The binder covers one face of a sheet of strands in a DUF5666 domain-containing protein, where exposed phenylalanine and leucine side chains lie among polar and charged ones, with loops and a helical segment nearby. All structures and outcomes here were computed, so every verdict reflects a predicted interface and none a measured affinity.

Target sequence: MKAFRTFIWLAVVAMAAPAAAHHGRGQSFDMKKQVTLKGSVSQVKWQNPHVLIFIDVTDDNGKMVTWGFENSNVHTLATQGYNRNTLKVGQPVTAIVNPATNGEPLGIIVKVILADGKEIMSRERGNPVD

Starting design, a minibinder of 82 residues: SMARYERIYLRYAREMRREYRRTPAEELNAVLHRIWRRFGADMNRAADESGDDDDPEANAYYTRMLFGLMRLMRRLRREAAQ

Predicted starting complex, target first:
């Protein structure tokens, strides 16, 4: 039974405010930049107005970061042949996204590449399908 | 349903902060991500049970809670690396 992080508890208490209660909007994305992120699906929100895909991405230092990605609305993805079971939690994927301009781990889906190399949910030539 | 989404958020936020205080730094990232996945499952269940599919205010609040907890998790992980 070895030492734990008892000496940093003070800072954690001071940061307990639920800042997330009101705003997570006004998000802008760099539509001229694409980043490639490899990881596993950790959550899928299959609801309007945008399907959201969350991916646990491990960086070069072995550190895991959860990214959140906006996709098209439910109807648009359904007409392309996709549904809430197309991506499953734990599934390895590669996401190509337009990243948030503010450095947050957020983006807009350009495409998703499955483990077998199949590309799905592609947004052709950077044009949103919504 | 918005009140339900907020209660789920607050429960899991409290759990993440508790684990931050008691979990060794080398294990914390995995523990927080497991909490995140359970949170997502509960939020999806709450949305399914509420029938909010076409309620834009409820869906926006759901999304706010998701990103709120994601930001908390990222902050706690960053602070533990100090």
């Amino acid at each position: 039974m070895k030492a734990f992080r008892t000496f940093i508890w003070l800072a954690v208490v001071a940061m307990a405010a639920p800042a997330a209660a009101h705003h997570g909007r006004g998000q802008s994305f760099d539509m001229k930049k694409q980043v490639t992120l490899k990881g596993s699906v950790s959550q899928v929100k299959w609801q309007n107005p945008h399907v959201l895909i969350f991916i646990d991405v491990t960086d070069d230092n072995g550190k895991m970061v959860t990214w959140g990605f906006e996709n098209s609305n439910v109807h648009t993805l359904a007409t392309q042949g996709y549904n809430r079971n197309t991506l499953k939690v734990g599934q390895p994927v590669t996401a190509i996204v337009n990243p948030a301009t503010n450095g947050e781990p957020l983006g807009i889906i350009v495409k998703v590449i499955l483990a077998d190399g199949k590309e799905i949910m592609s947004r052709e030539r950077g044009n949103p399908v919504d | 349903s918005m009140a339900r989404y907020e209660r789920i958020y607050l429960r899991y936020a409290r759990e993440m902060r508790r684990e931050y205080r008691r979990t060794p730094a080398e294990e914390l990232n995995a523990v927080l991500h497991r909490i995140w996945r359970r949170f997502g499952a509960d939020m999806n269940r709450a949305a399914d049970e509420s029938g909010d599919d076409d309620d834009p205010e409820a869906n926006a609040y759901y999304t706010r809670m998701l990103f709120g907890l994601m930001r908390l998790m990222r902050r706690l992980r960053r602070e533990a690396a100090q």

At the start, helices 2 and 3 of the binder lay across the sheet. Substitutions are always in the binder, and the target's residues are identified as such.

When M73N was introduced into the starting design, predicted binding was greatly weakened. M73, on helix 3, had only grazed target T66, and the mutant could not be placed reliably on the target. So light a contact hardly explains the loss, although asparagine, being polar and a poor helix former, may have unsettled the binder itself.

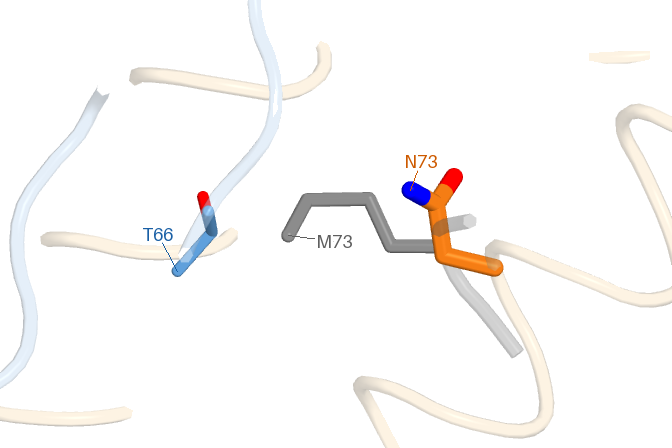
M73N laid onto the earlier pose, with the old side chain in gray, the new one in orange and target T66 in blue. Throughout, dashed lines are the polar contacts of just the one model drawn; a bond that most other predictions lack is treated as absent in the text.

Modeling suggested that, with Y61I, the binder retained its affinity for the target. Neither side chain at this helix 3 position made a lasting contact. The binder shifted and its D53 gained a salt bridge to target R84, but the substitution was not kept.

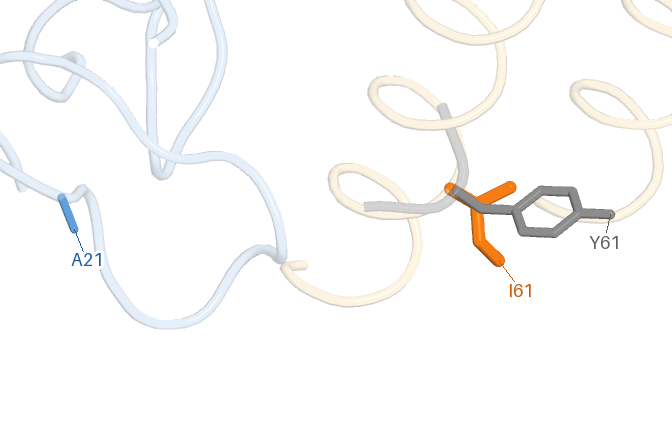
Y61I, shown with target A21.

With R21E+W36L in place, predicted binding was far weaker than for the starting design. R21, on helix 1, had no consistent contact, whereas W36, on helix 2, had hydrogen-bonded to target S42 and rested against target Q43, F54 and T66. No dependable binding arrangement emerged. Leucine lacks both the broad ring and the NH donor of tryptophan, making W36L the likelier cause, though it was not tested alone.

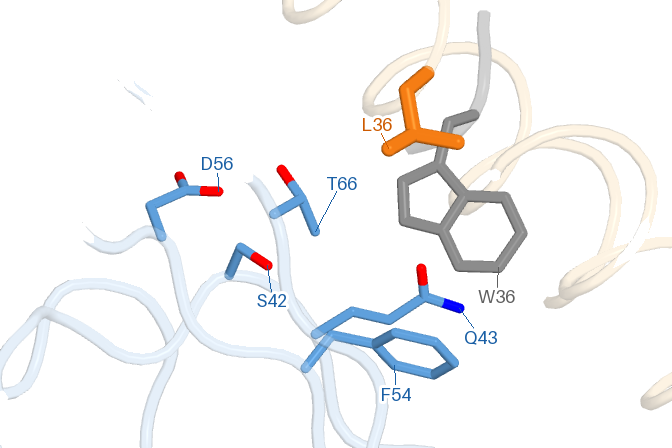
W36L among target S42, Q43, F54, D56 and T66.

The predicted affinity of the H33V+L66Y mutant was lower than that of the starting design. H33, on helix 2, had formed hydrogen bonds with target D56 and T66, while L66, on helix 3, had leaned on target K45 and F54. A valine side chain cannot make those bonds, and tyrosine may have crowded the sheet, but the mutant's placement was too uncertain to tell.

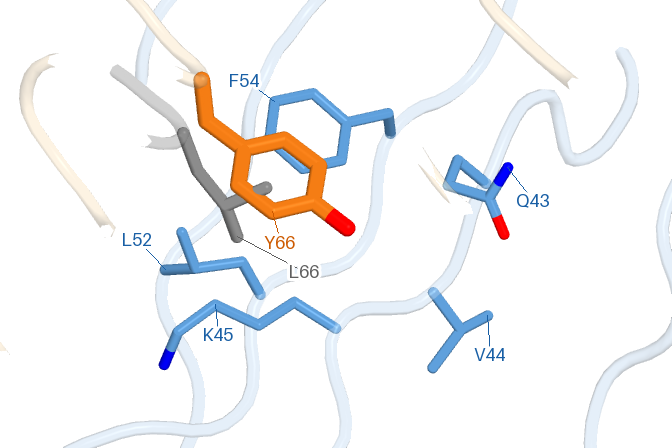
L66Y near target K45, L52 and F54.

Here is how Y20F+N59W fared: it was predicted to bind far worse. Y20, on helix 1, had just brushed target R5, and N59, on helix 3, had hydrogen-bonded to the backbone of target N48. The mutant found no convincing position. A bulky tryptophan may fit poorly against that loop, although the loss of the tyrosine hydroxyl could also have mattered.

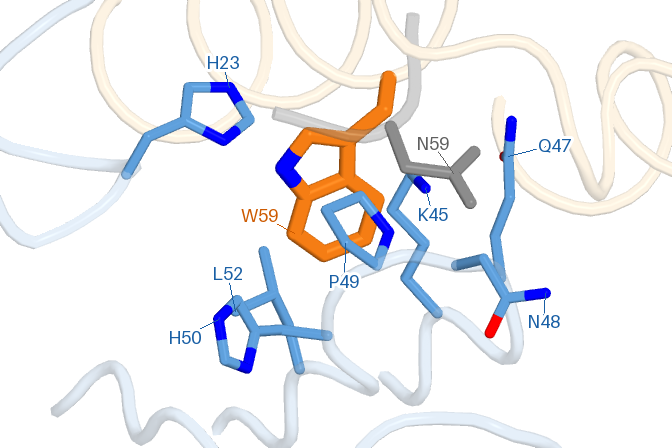
N59W beside target Q47, N48, P49 and H50.

The binder was next altered by T23Y+M70N, which loosened its predicted grip. T23 sat in a loop without a regular partner, but M70, on helix 3, had lain against target F54 and T66. The mutant's binding geometry was unclear. Plausibly, a short polar amide covered the phenylalanine less well than methionine had. The starting design remained the best design so far.

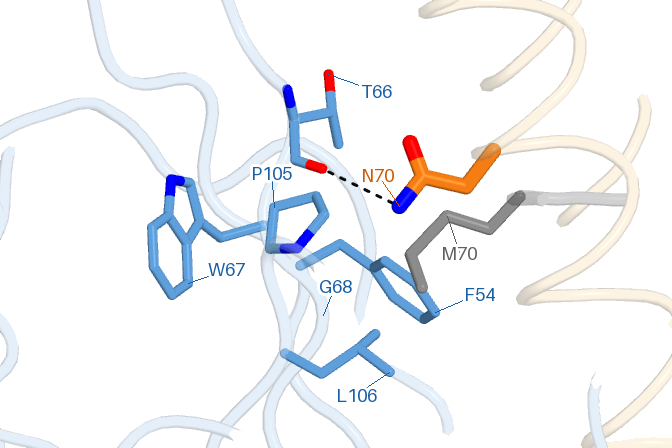
M70N with target F54, T66 and W67.

When Y9M+N44Q was introduced, predicted binding was greatly improved, and this became the best design so far. On helix 1, M9 settled against target A16, where tyrosine had made no stable contact. On helix 2, N44 had hydrogen-bonded to the backbone of target V44, whereas the longer Q44 only skimmed target V44, K45 and R84. The binder also moved: R17 met target W9, T63 hydrogen-bonded to target Q47 and R64 reached target H23, while L66 left target K45. The gain may have come from this reseating, and neither substitution can be credited alone.

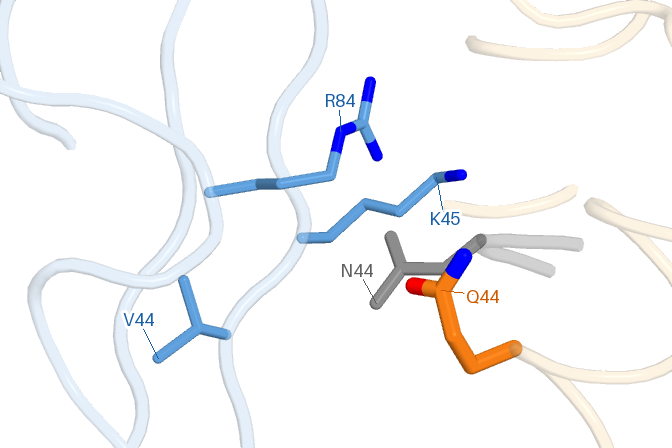
N44Q with target V44, K45 and R84.

Modeling suggested that adding R21E+H33M to this new design cost it affinity. R21 had been resting on target W9, a contact that glutamate did not keep. M33 still touched target D56 and M64 but lacked histidine's hydrogen bond to the aspartate. Arginine generally suits an aromatic face better than glutamate does, so either substitution could have contributed.

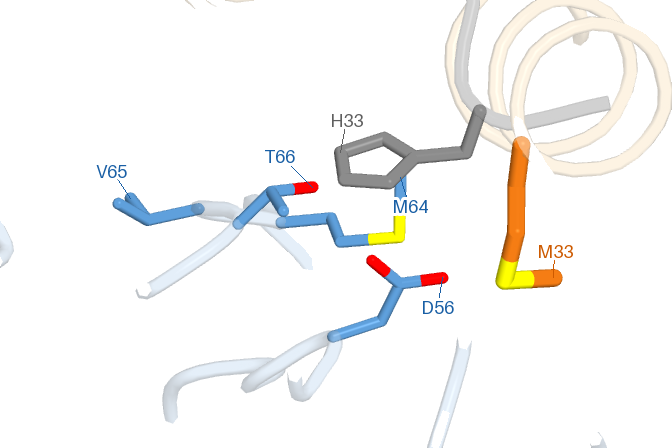
H33M near target D56, M64 and T66.

With H33L+R64S in place, computed binding was weaker than for the best design so far. L33 likewise stayed against target D56 and M64 without the hydrogen bond. On helix 3, the short S64 gave up arginine's contacts with target A20 and H23, and as the binder shifted, R17 parted from target W9 and V13. A poorer hold on the target's helical region may account for the decline.

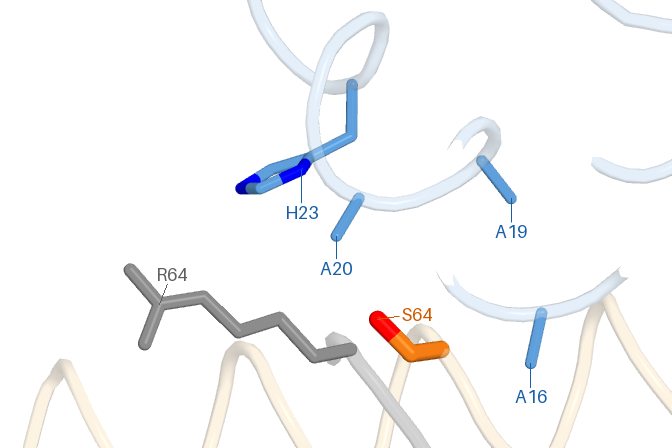
R64S with target A16, A19, A20 and H23.

The modeled affinity of the M9I+G40A mutant was far lower than that of the best design so far. The branched I9 scarcely reached target A16, while A40 added a methyl group on helix 2 beside target S42 and Q43. W36, a helical turn away, lost its packing and backbone hydrogen bond with target Q43, and new contacts elsewhere did not compensate. Glycine may be what let this helix approach the strand so closely, but the substitutions were not separated.

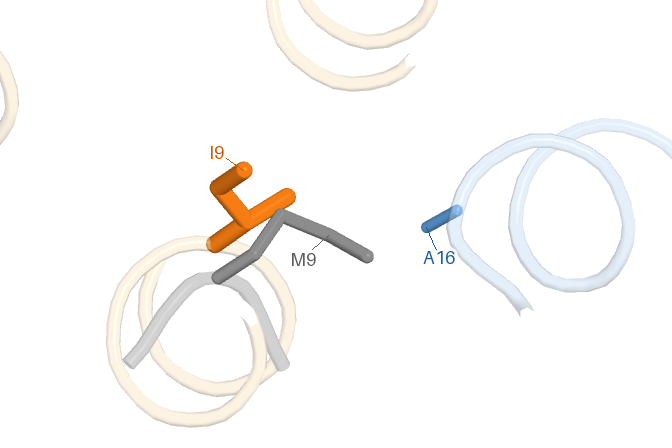
M9I beside target A16.

As for R74N, it was predicted to bind better, and it was carried forward. R74, on helix 3, had reached to a loop, forming a salt bridge with target E104 and touching target P105. The shorter N74 instead lay against target V65 and T66 and hydrogen-bonded to the backbone of the latter. Meanwhile, R71 took over the salt bridge to target E104. The amide thus seems to have added an anchor on the strand without sacrificing the charge pair.

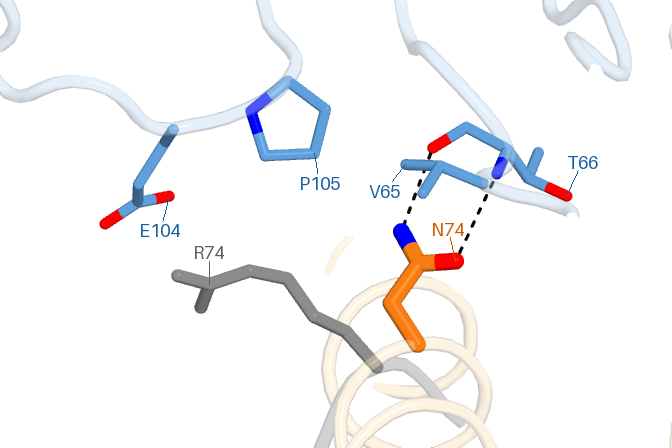
R74N with target V65, T66, E104 and P105.

The binder was then altered by A47S+L66M, and its predicted grip tightened greatly. A47, on helix 2, had hardly met target K45, but the serine hydroxyl hydrogen-bonded to it. M66 kept leucine's contact with target F54 and extended to target Q43, perhaps because an unbranched, flexible chain follows the sheet more easily. N59 also engaged target Q47, and F67 reached target E70. Both substitutions joined the best design so far, their separate contributions unknown.

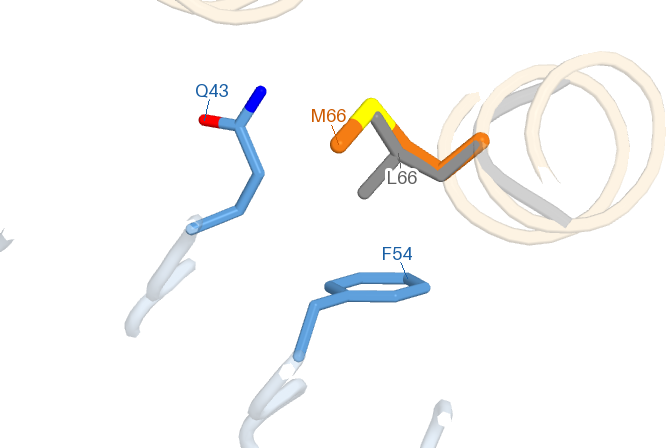
L66M with target Q43 and F54, the old binder laid onto the new pose.

When E6Y+A81E was introduced into that design, predicted binding was left essentially unchanged. Position 6, on helix 1, had no steady partner in either form. At the end of helix 3, E81 kept alanine's contact with target K63 and added a salt bridge. Such pairs often yield little where water competes for the charges, which may be why this one brought no advantage. Neither substitution was kept.

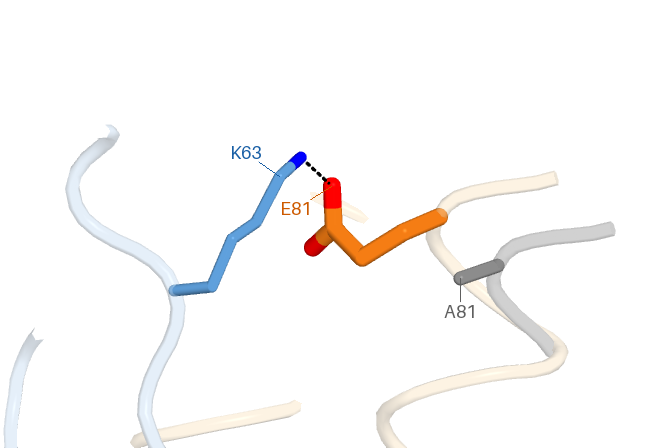
A81E beside target K63.

Modeling suggested that, with R77A+E79R, the binder held on to its affinity. Both helix 3 positions nevertheless fell out of contact: R77 had touched target M64 and hydrogen-bonded to target T66, and E79 had rested on target I8. Possibly in compensation, H33 switched its hydrogen bond from target D56 to target T66, and R37 paired with the freed aspartate. The mutant was set aside.

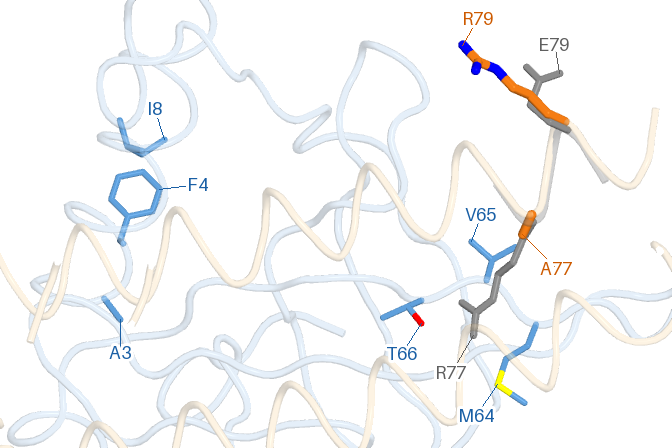
R77A+E79R with target F4, I8, M64 and T66.

With H33W+R77E in place, predicted binding was far weaker than for the best design so far. W33 preserved histidine's contacts with target D56 and M64, while E77 lost those of arginine. F67 also left target E70, and A81 left target K63. Since removing R77 had just been tolerated, the bulk of tryptophan or the new negative charge is a more plausible cause than the missing arginine.

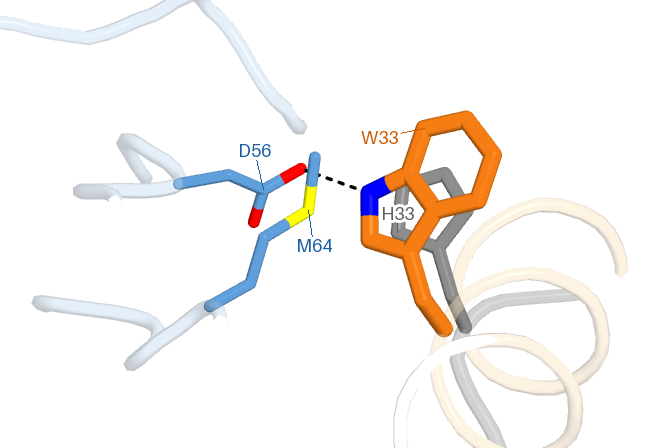
H33W with target D56 and M64.

The computed affinity of the G68A+L72M mutant appeared about the same as that of the best design so far, and it was not adopted. On helix 3, A68 made a glancing contact with target A16 that glycine had lacked, while M72 lost leucine's contact with target V12. Elsewhere, Q44 hydrogen-bonded to target K45 and Y62 met target L52, so gains and losses may have balanced.

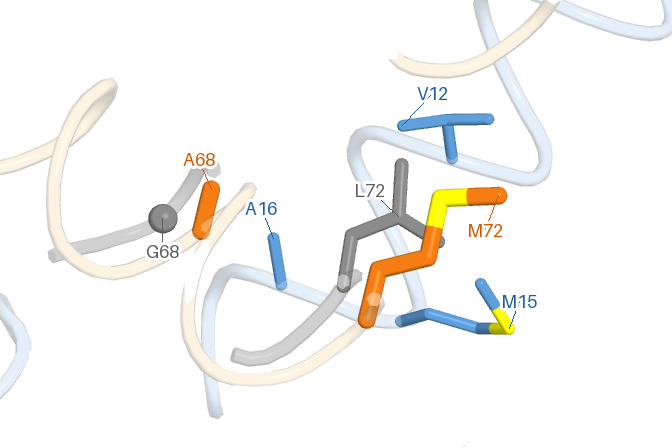
G68A+L72M with target V12, M15 and A16.

In the case of H33V+R37Q, the mutant was predicted to bind about equally well, and it was not kept. V33 lost the hydrogen bond to target D56 and only grazed target M64. One turn along helix 2, Q37 traded arginine's contact with target V89 for a hydrogen bond to the backbone of target S42, and N29 moved against target M64. Histidine was therefore replaceable in this setting, perhaps because its neighbors made up the difference.

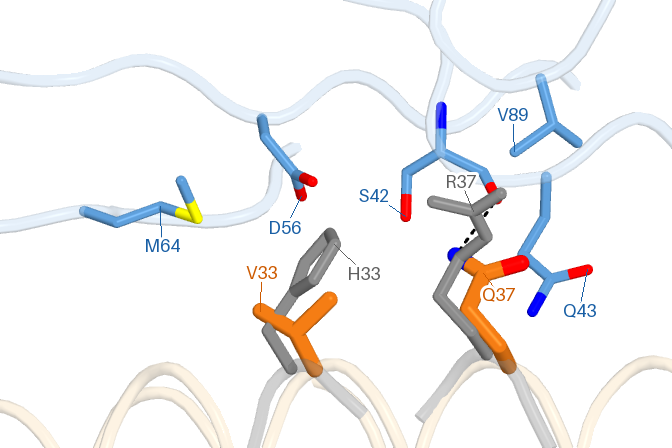
H33V+R37Q with target S42, D56, M64 and V89.

The binder was altered by R64A+R77L, and its predicted grip stayed much as it was. R64 had by now been hydrogen-bonding to target H22 and the backbone of target P18, and alanine reached neither. L77 lost the bond to target T66 and just brushed target M64. New hydrogen bonds from N29 to the backbone of target M64 and from H33 to target T66 may have offset these losses. The substitutions were not retained.

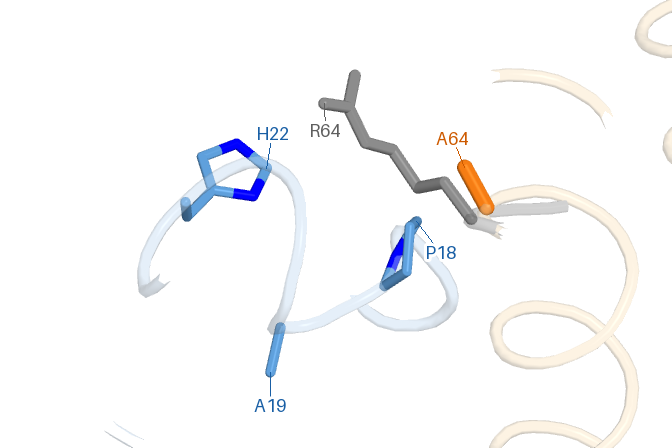
R64A with target P18, A19 and H22.

The best design overall carried Y9M+N44Q+A47S+L66M+R74N. It was predicted to bind far better than the starting design, and its interface was modeled with confidence.

Final sequence: SMARYERIMLRYAREMRREYRRTPAEELNAVLHRIWRRFGADMQRASDESGDDDDPEANAYYTRMMFGLMRLMNRLRREAAQ

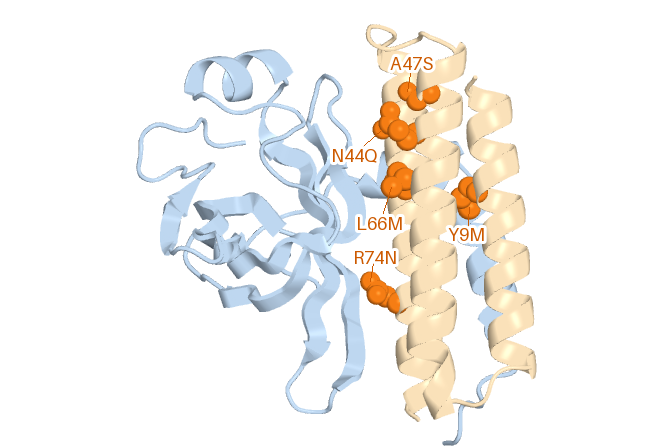
The whole final complex, with the target in pale blue, the binder in pale orange and the side chains that differ from the start as orange spheres.

The predictions favored a binder that covered target F54 and its neighbors with large, mostly nonpolar side chains: tryptophan at 36, phenylalanine at 67 and methionines at 66, 70 and 73. Around that core they favored short hydrogen-bonding residues, with S47 facing target K45, N59 and T63 at the loop holding target Q47 and N48, and N74 on the backbone of target T66. M9 and Q44 were favored as a pair, and only the benefit of N74 was shown in isolation.

Positions 6, 61, 64, 68, 72, 77, 79 and 81 each tolerated at least one replacement, as did 33 and 37 together, so a visible contact was not always a necessary one. The predictions argued against asparagine at 73 and, with the caution due to paired substitutions, against shrinking W36, making position 70 polar, enlarging G40, placing large aromatics at 33, 59 or 66, or putting glutamate at 21 or 77.